# Fitting a nanobody to a charged, helical surface

How do you bind a surface where acidic, basic and oily side chains sit side by side? Covering the oily ones is favorable, but burying a charge without a partner is costly. That is the problem at a largely helical site on a mobile element protein from Hyphomicrobiales.

Target sequence: MPTSSCYGLSPTNEEERIYLESLIREDFERCHPDDTFDDLKRRASFSKEDKGLLRDWMAVAARRAAADPARTSRLTTAA

Starting nanobody: EVQLVESGGGVVQPGGSLRLSCVASRIISNLYLAAWYRQTPGNQRDWLATIYSSGRTKYADSVKGRFTVSRDNAKNTVYLQMNSLRPEDTALYYCRDLYYNYWGQGTLVTVSS

The predicted pose of the binder on its target:
Amino acid sequence: MPTSSCYGLSPTNEEERIYLESLIREDFERCHPDDTFDDLKRRASFSKEDKGLLRDWMAVAARRAAADPARTSRLTTAA
Amino acid sequence: EVQLVESGGGVVQPGGSLRLSCVASRIISNLYLAAWYRQTPGNQRDWLATIYSSGRTKYADSVKGRFTVSRDNAKNTVYLQMNSLRPEDTALYYCRDLYYNYWGQGTLVTVSS
Repeated sequence: MPTSSCYGLSPTNEEERIYLESLIREDFERCHPDDTFDDLKRRASFSKEDKGLLRDWMAVAARRAAADPARTSRLTTAA
Repeated sequence: EVQLVESGGGVVQPGGSLRLSCVASRIISNLYLAAWYRQTPGNQRDWLATIYSSGRTKYADSVKGRFTVSRDNAKNTVYLQMNSLRPEDTALYYCRDLYYNYWGQGTLVTVSS
């Protein structure tokens, strides 16, 4: 059986996703007191409006990650 | 030193209206994703409204139907129109650039007779 490409996908992308979500989860949930970020992610799979909302908040997360001093130092060394 | 600047606060009677403005230097922000908050002494800042780049808006239940957030891209400005003001709306009002995570200094709104 062809193999192995599956094993290269998970830990780094998931760790980066968890980090990015941690940067904005509290702000999202404060702005949406009857919602959670995890529920937004679930709805985005079938809601065009919520997919757009998720995209906007993930763009905020990416901007904050680029400005994070600890992350900036990590990015410089990890490159 | 580059900051968001809120203005338009003041003293009004109950039932009155005010329009707050939040202007940013275009060097640091186009207010692509912005929000309004308010704070009373001894409490944390409460979220009121958000305006997204698409023009989509969201409001806290406590202000829905009374407050409207809007934007003027030519002036790099976001507004909060506050109608039917009540004494419990008395607070220091803050603008936040959610994209760059900048806060303004706040503008005081006092609603009293």

All structures and outcomes here are computational estimates, and none has been measured. Mutations are always in the binder, and numbering runs sequentially along each chain, without an antibody scheme. Each round modifies the best design so far and is compared with it.

## Round 1: Arg56Phe + Leu98Gln

Q: The starting nanobody has no reliable placement, so its contacts are unknown. What happens with an aromatic ring in CDR2 and a polar amide in CDR3?

A: The design ranks about the same and remains unplaced. The starting sequence stays.

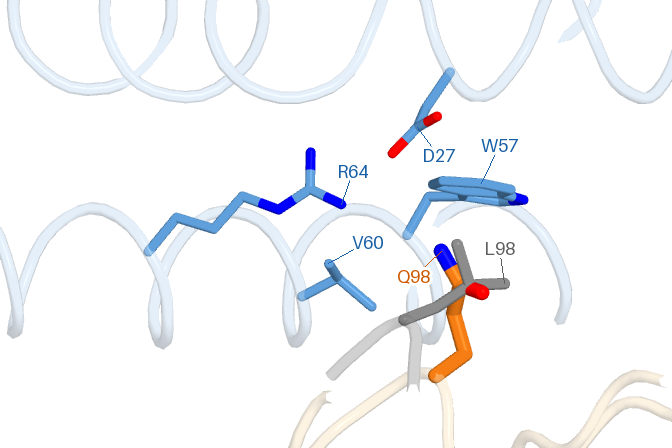
Leu98Gln near target Asp27, Trp57, Val60 and Arg64, with the old side chain gray, the new one orange and target residues blue. Dashes in these pictures mark polar contacts in a single prediction; the description keeps to bonds found in a majority of the models.

## Round 2: Leu33Ala + Lys58Leu

Q: Neither residue has known contacts. What about trimming one in CDR1 and removing a charge in CDR2?

A: This pair ranks lower and is dropped. With no dependable pose, contacts cannot explain why.

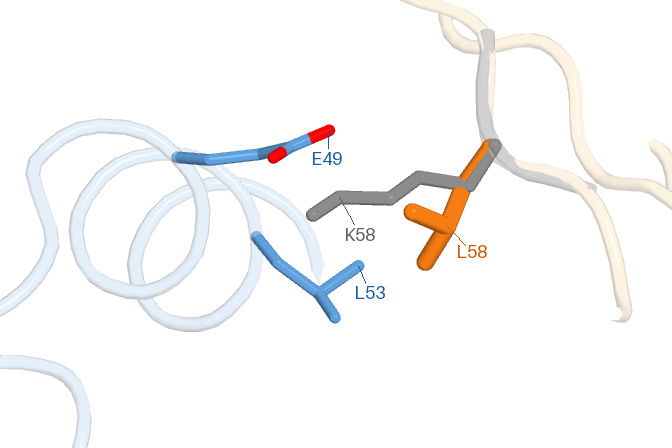
Lys58Leu near target Glu49 and Leu53, with the old binder laid onto the new pose.

## Round 3: Leu33Ile

Q: Leu33 still has no assigned partner. Does moving its branch point matter?

A: The design ranks higher and becomes the best so far. A credible pose appears, with Ile33 against target Asp56. Branching nearer the backbone may help settle CDR1.

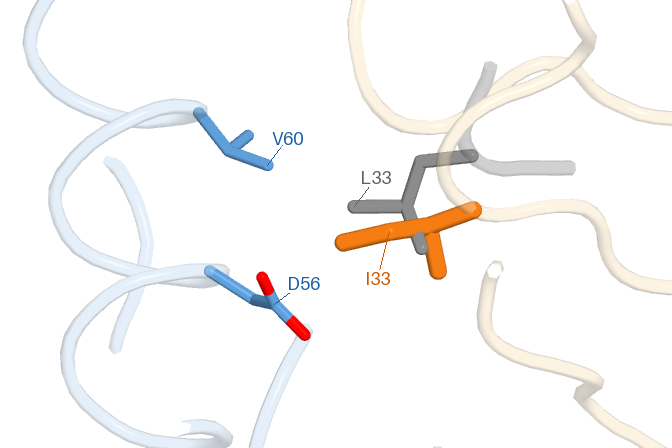
Leu33Ile beside target Asp56 and Val60.

## Round 4: Tyr32Ile

Q: Binder Tyr32 hydrogen-bonds to target Asp56 and rests against it and Ala59. How does isoleucine fare?

A: It ranks worse, and the pose becomes uncertain. Isoleucine may lack the ring's reach and flat face, so tyrosine stays.

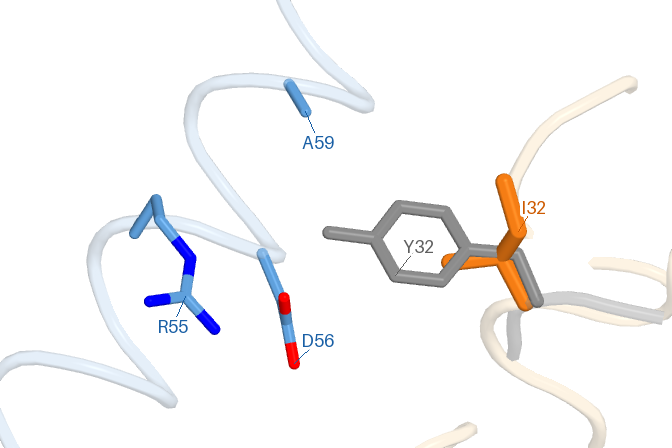
Tyr32Ile near target Arg55, Asp56 and Ala59.

## Round 5: Arg96Ile

Q: Binder Arg96 forms a salt bridge with target Asp27 but sits near the like charge of target Arg64. What if it turns hydrophobic?

A: Binding becomes less likely, by the model, and the placement is no longer reliable. An oily, branched side chain may suit these charged neighbors poorly. Arginine stays.

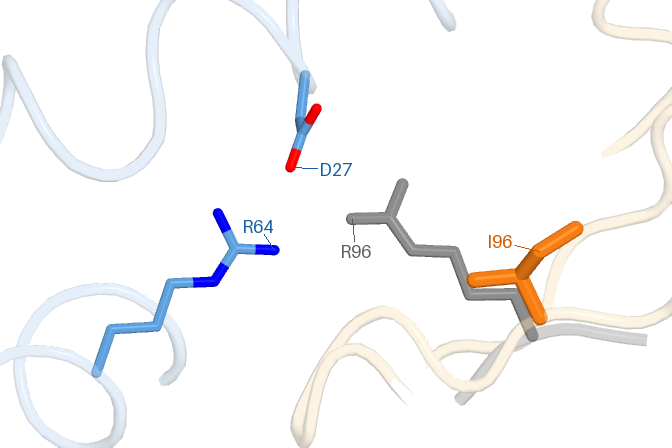
Arg96Ile near target Asp27 and Arg64.

## Round 6: Tyr32Asn

Q: Can a small amide take over Tyr32's contacts with target Asp56 and Ala59?

A: It ranks far lower, has no dependable pose and is discarded. Together with round 4, this suggests that neither oiliness nor hydrogen bonding alone replaces the ring.

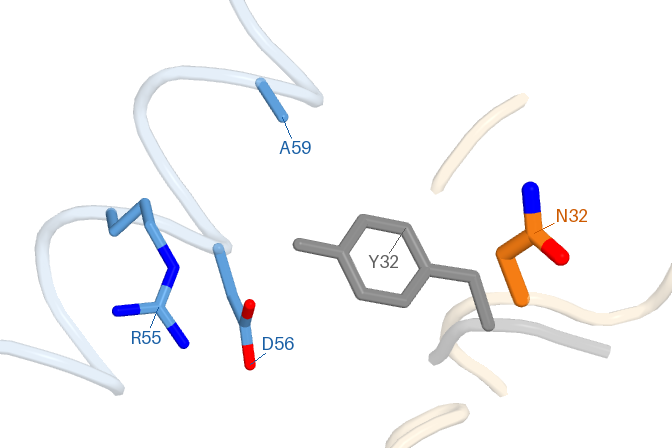
Tyr32Asn near target Arg55, Asp56 and Ala59.

## Round 7: Thr50Val + Tyr52Leu

Q: Binder Thr50 only grazes target Cys31. Tyr52 hydrogen-bonds to target His32 and Trp57 and lies against Leu53 and Trp57. What if both become aliphatic?

A: The design ranks far worse, loses its clear placement and is dropped. Removing the well-connected tyrosine is the likelier cause, though the mutations are not separated.

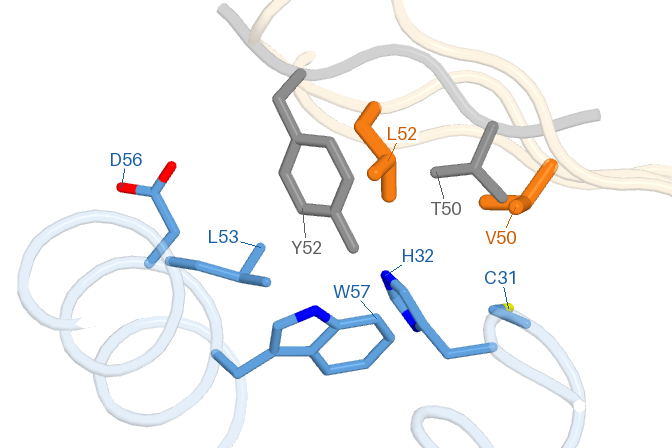
Thr50Val + Tyr52Leu near target Cys31, His32, Leu53 and Trp57.

## Round 8: Thr50Trp + Tyr52Asn

Q: With the same contacts at stake, what if position 50 grows while 52 shrinks and stays polar?

A: By the model, this variant is far less likely to bind, and it is set aside without a trustworthy pose. Asparagine may fall short of tyrosine's partners, or tryptophan may crowd the interface.

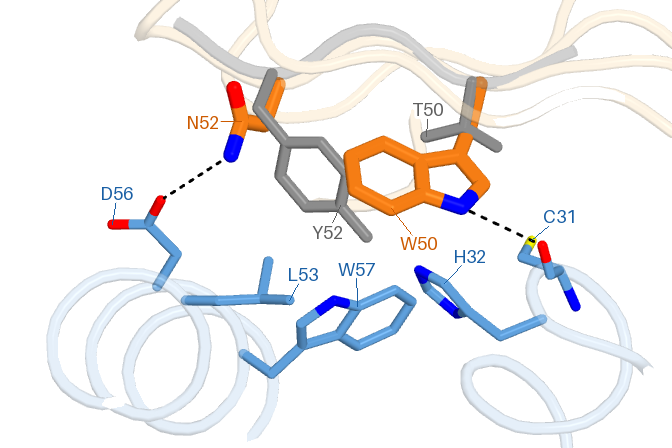
Thr50Trp + Tyr52Asn near target Cys31, His32, Leu53 and Trp57.

## Round 9: Arg56Ser + Leu98Phe

Q: Binder Arg56 forms a salt bridge with target Asp50. Leu98 touches target Trp57, and its backbone hydrogen-bonds to Arg64. What do a smaller 56 and a larger 98 do?

A: The design ranks far higher, and both mutations carry forward. Phe98 keeps the backbone bond and spreads across target Asp27, Cys31, Trp57 and Val60. Ser56 touches and hydrogen-bonds to target Glu49.

Elsewhere, binder Ile33 reaches target Trp57 and Val60. Binder Ser53 gains a backbone hydrogen bond to target Asp56, while Tyr32 loses its bond to that residue. Fuller coverage of the oily patch plausibly helps, but neither mutation can take sole credit.

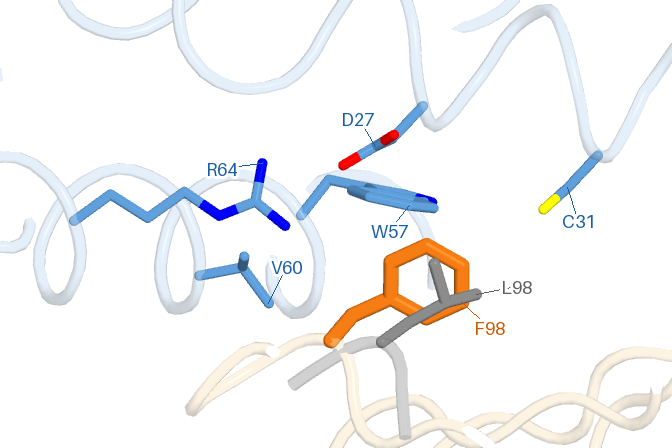
Leu98Phe among target Asp27, Cys31, Trp57, Val60 and Arg64.

## Round 10: Tyr52Trp + Ser56Arg

Q: Binder Tyr52 retains its partners and also touches target Asp56, while Ser56 bonds to target Glu49. How do larger side chains fare at both?

A: They rank far worse, leave the pose unresolved and are not kept. Either could be too bulky for this fit.

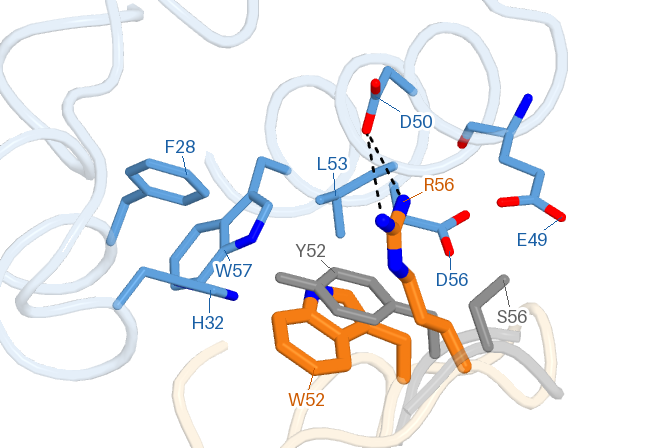
Tyr52Trp + Ser56Arg near target His32, Glu49, Asp50, Leu53 and Trp57.

## Round 11: Tyr32Phe + Tyr99Asp

Q: Binder Tyr32 touches target Ala59, and Tyr99 lies across target Ala59, Val60 and Arg63. What if one loses its hydroxyl and the other becomes acidic?

A: The ranking falls sharply, so both tyrosines stay. Phe32 touches target Asp56, Ala59, Val60 and Arg63, and Asp99 forms a salt bridge with Arg63. However, binder Ser53 loses its hydrogen bonds to target Asp56, and Ser56 no longer nestles against Glu49. The charge pair may be a poor trade for the ring at 99.

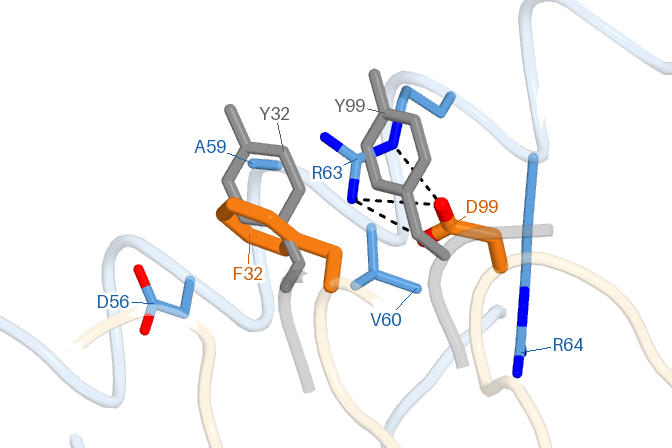
Tyr32Phe + Tyr99Asp near target Asp56, Ala59, Val60 and Arg63.

## Round 12: Leu31Phe + Lys58Tyr

Q: Binder Leu31 has no persistent target contact, and Lys58 leans on target His32. What happens when both become aromatic?

A: The pair ranks better and gives a new best design so far. Tyr58 keeps target His32, adds Leu53 and hydrogen-bonds to Glu49. Phe31 finds no steady partner, so Tyr58 is the likelier contributor, although it is not tested alone.

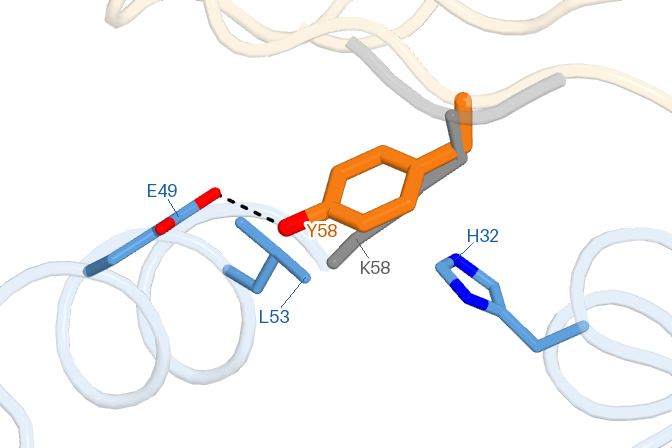
Lys58Tyr beside target His32, Glu49 and Leu53.

## Round 13: Tyr99Arg

Q: Can arginine stand in for Tyr99 across target Ala59, Val60 and Arg63?

A: The model makes this design far less likely to bind, so Tyr99 stays. Arg99 touches only target Arg63, while binder Tyr52 and Ser53 lose their hold on target Asp56. Both charged replacements uncover target Ala59 and Val60, suggesting that the ring's coverage helps seat the whole binder.

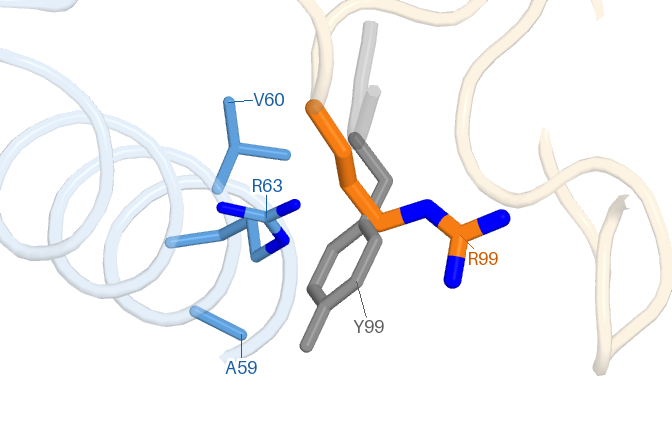
Tyr99Arg near target Ala59, Val60 and Arg63.

## Round 14: Tyr52Gln + Tyr58His

Q: Both binder tyrosines contact target His32 and Leu53. Tyr52 also reaches target Asp56 and Trp57, and Tyr58 bonds to Glu49. How do smaller polar residues compare?

A: They rank far lower and are discarded. Gln52 retains only target Leu53, and His58 only target His32, though binder Tyr32 gains contact with target Asp56. The replacements seem too short to make the tyrosines' hydrogen bonds.

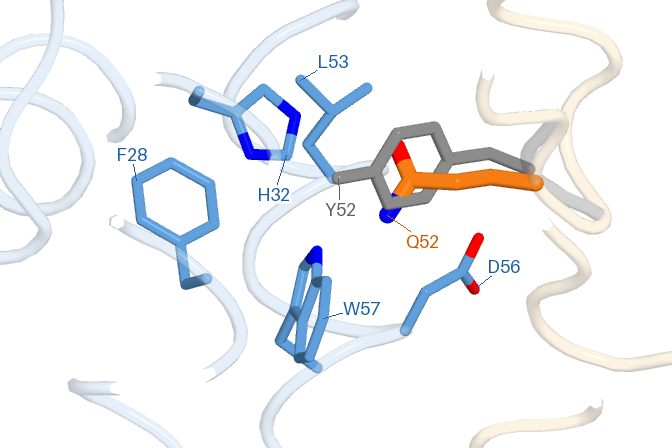
Tyr52Gln near target His32, Leu53, Asp56 and Trp57.

## Round 15: Thr57Ala

Q: Binder Thr57 makes no lasting target contact. Does shortening it matter?

A: The ranking is essentially unchanged, and threonine stays. Alanine makes no steady contact either, consistent with a position outside the interface.

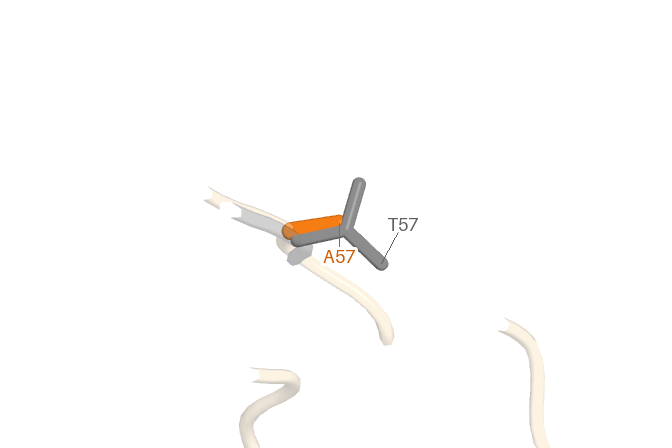
Thr57Ala, with no target residue close enough to draw.

## Round 16: Tyr52Phe + Tyr58Arg

Q: Tyr52 hydrogen-bonds to target His32 and Trp57, while Tyr58 bonds to target Glu49 and covers His32 and Leu53. What about a bare ring at 52 and a positive charge at 58?

A: This combination ranks far worse and is dropped. Phe52 still lies against target Leu53, Asp56 and Trp57 but loses the hydrogen bonds. Arg58 keeps target His32 and forms salt bridges with Glu49 and Asp50, yet leaves Leu53. The bridges apparently cannot offset the losses, though either mutation could be responsible.

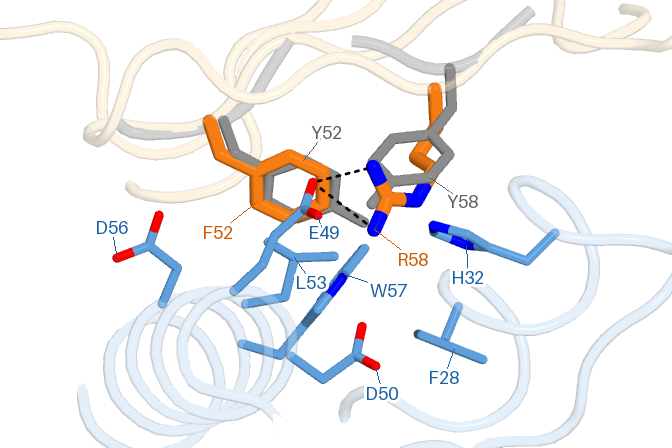
Tyr52Phe + Tyr58Arg near target His32, Glu49, Asp50, Leu53 and Trp57.

## Round 17: Arg96Asn

Q: Binder Arg96 still pairs with target Asp27, close to target Arg64. What does a neutral, polar residue do?

A: It ranks about level, so arginine is retained. Asn96 has no steady contact, removing both attraction and repulsion. Binder Tyr99 gains a backbone hydrogen bond to target Arg63, while Phe98 loses its own to Arg64. In the framework, Trp47 leaves target Pro33, and Asp61 moves away from target Asp34's like charge. These changes may roughly cancel, and the salt bridge looks dispensable here.

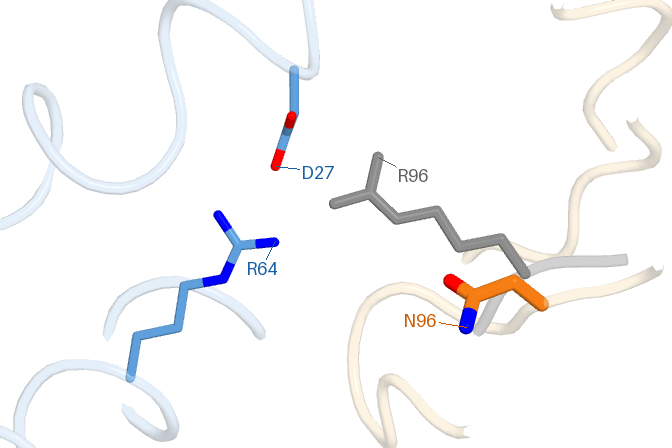
Arg96Asn near target Asp27 and Arg64.

## What the predictions favor

The best design comes from round 12 and carries Leu31Phe + Leu33Ile + Arg56Ser + Lys58Tyr + Leu98Phe. It ranks far above the start, with a confidently predicted interface.

Final nanobody: EVQLVESGGGVVQPGGSLRLSCVASRIISNFYIAAWYRQTPGNQRDWLATIYSSGSTYYADSVKGRFTVSRDNAKNTVYLQMNSLRPEDTALYYCRDFYYNYWGQGTLVTVSS

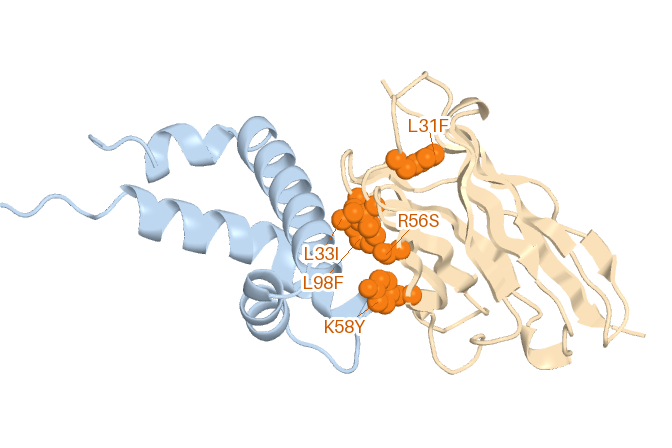
The final complex, with the target pale blue, the binder pale orange and side chains that differ from the start as orange spheres.

The predictions favor covering the target's oily center. Binder Ile33 and Phe98 meet target Trp57 and Val60, while rings at 32 and 99 cover target Ala59. Framework Trp47 rests on target Cys31 and Pro33, and Tyr100 on Arg63, though neither is mutated here.

In CDR2, the model prefers tyrosines at 52 and 58, which combine packing with hydrogen bonds: Tyr52 to target His32 and Trp57, and Tyr58 to Glu49. Small polar side chains complete the fit, with Ser53 bonding to target Asp56 and Ser56 to Glu49. Much of this evidence comes from paired mutations.

The predictions argue against replacing Tyr52, shrinking Tyr32, charging position 99 or putting isoleucine at 96, where arginine or asparagine serves. Although the target offers many charges, designs that trade a well-seated ring for a salt bridge rank far lower.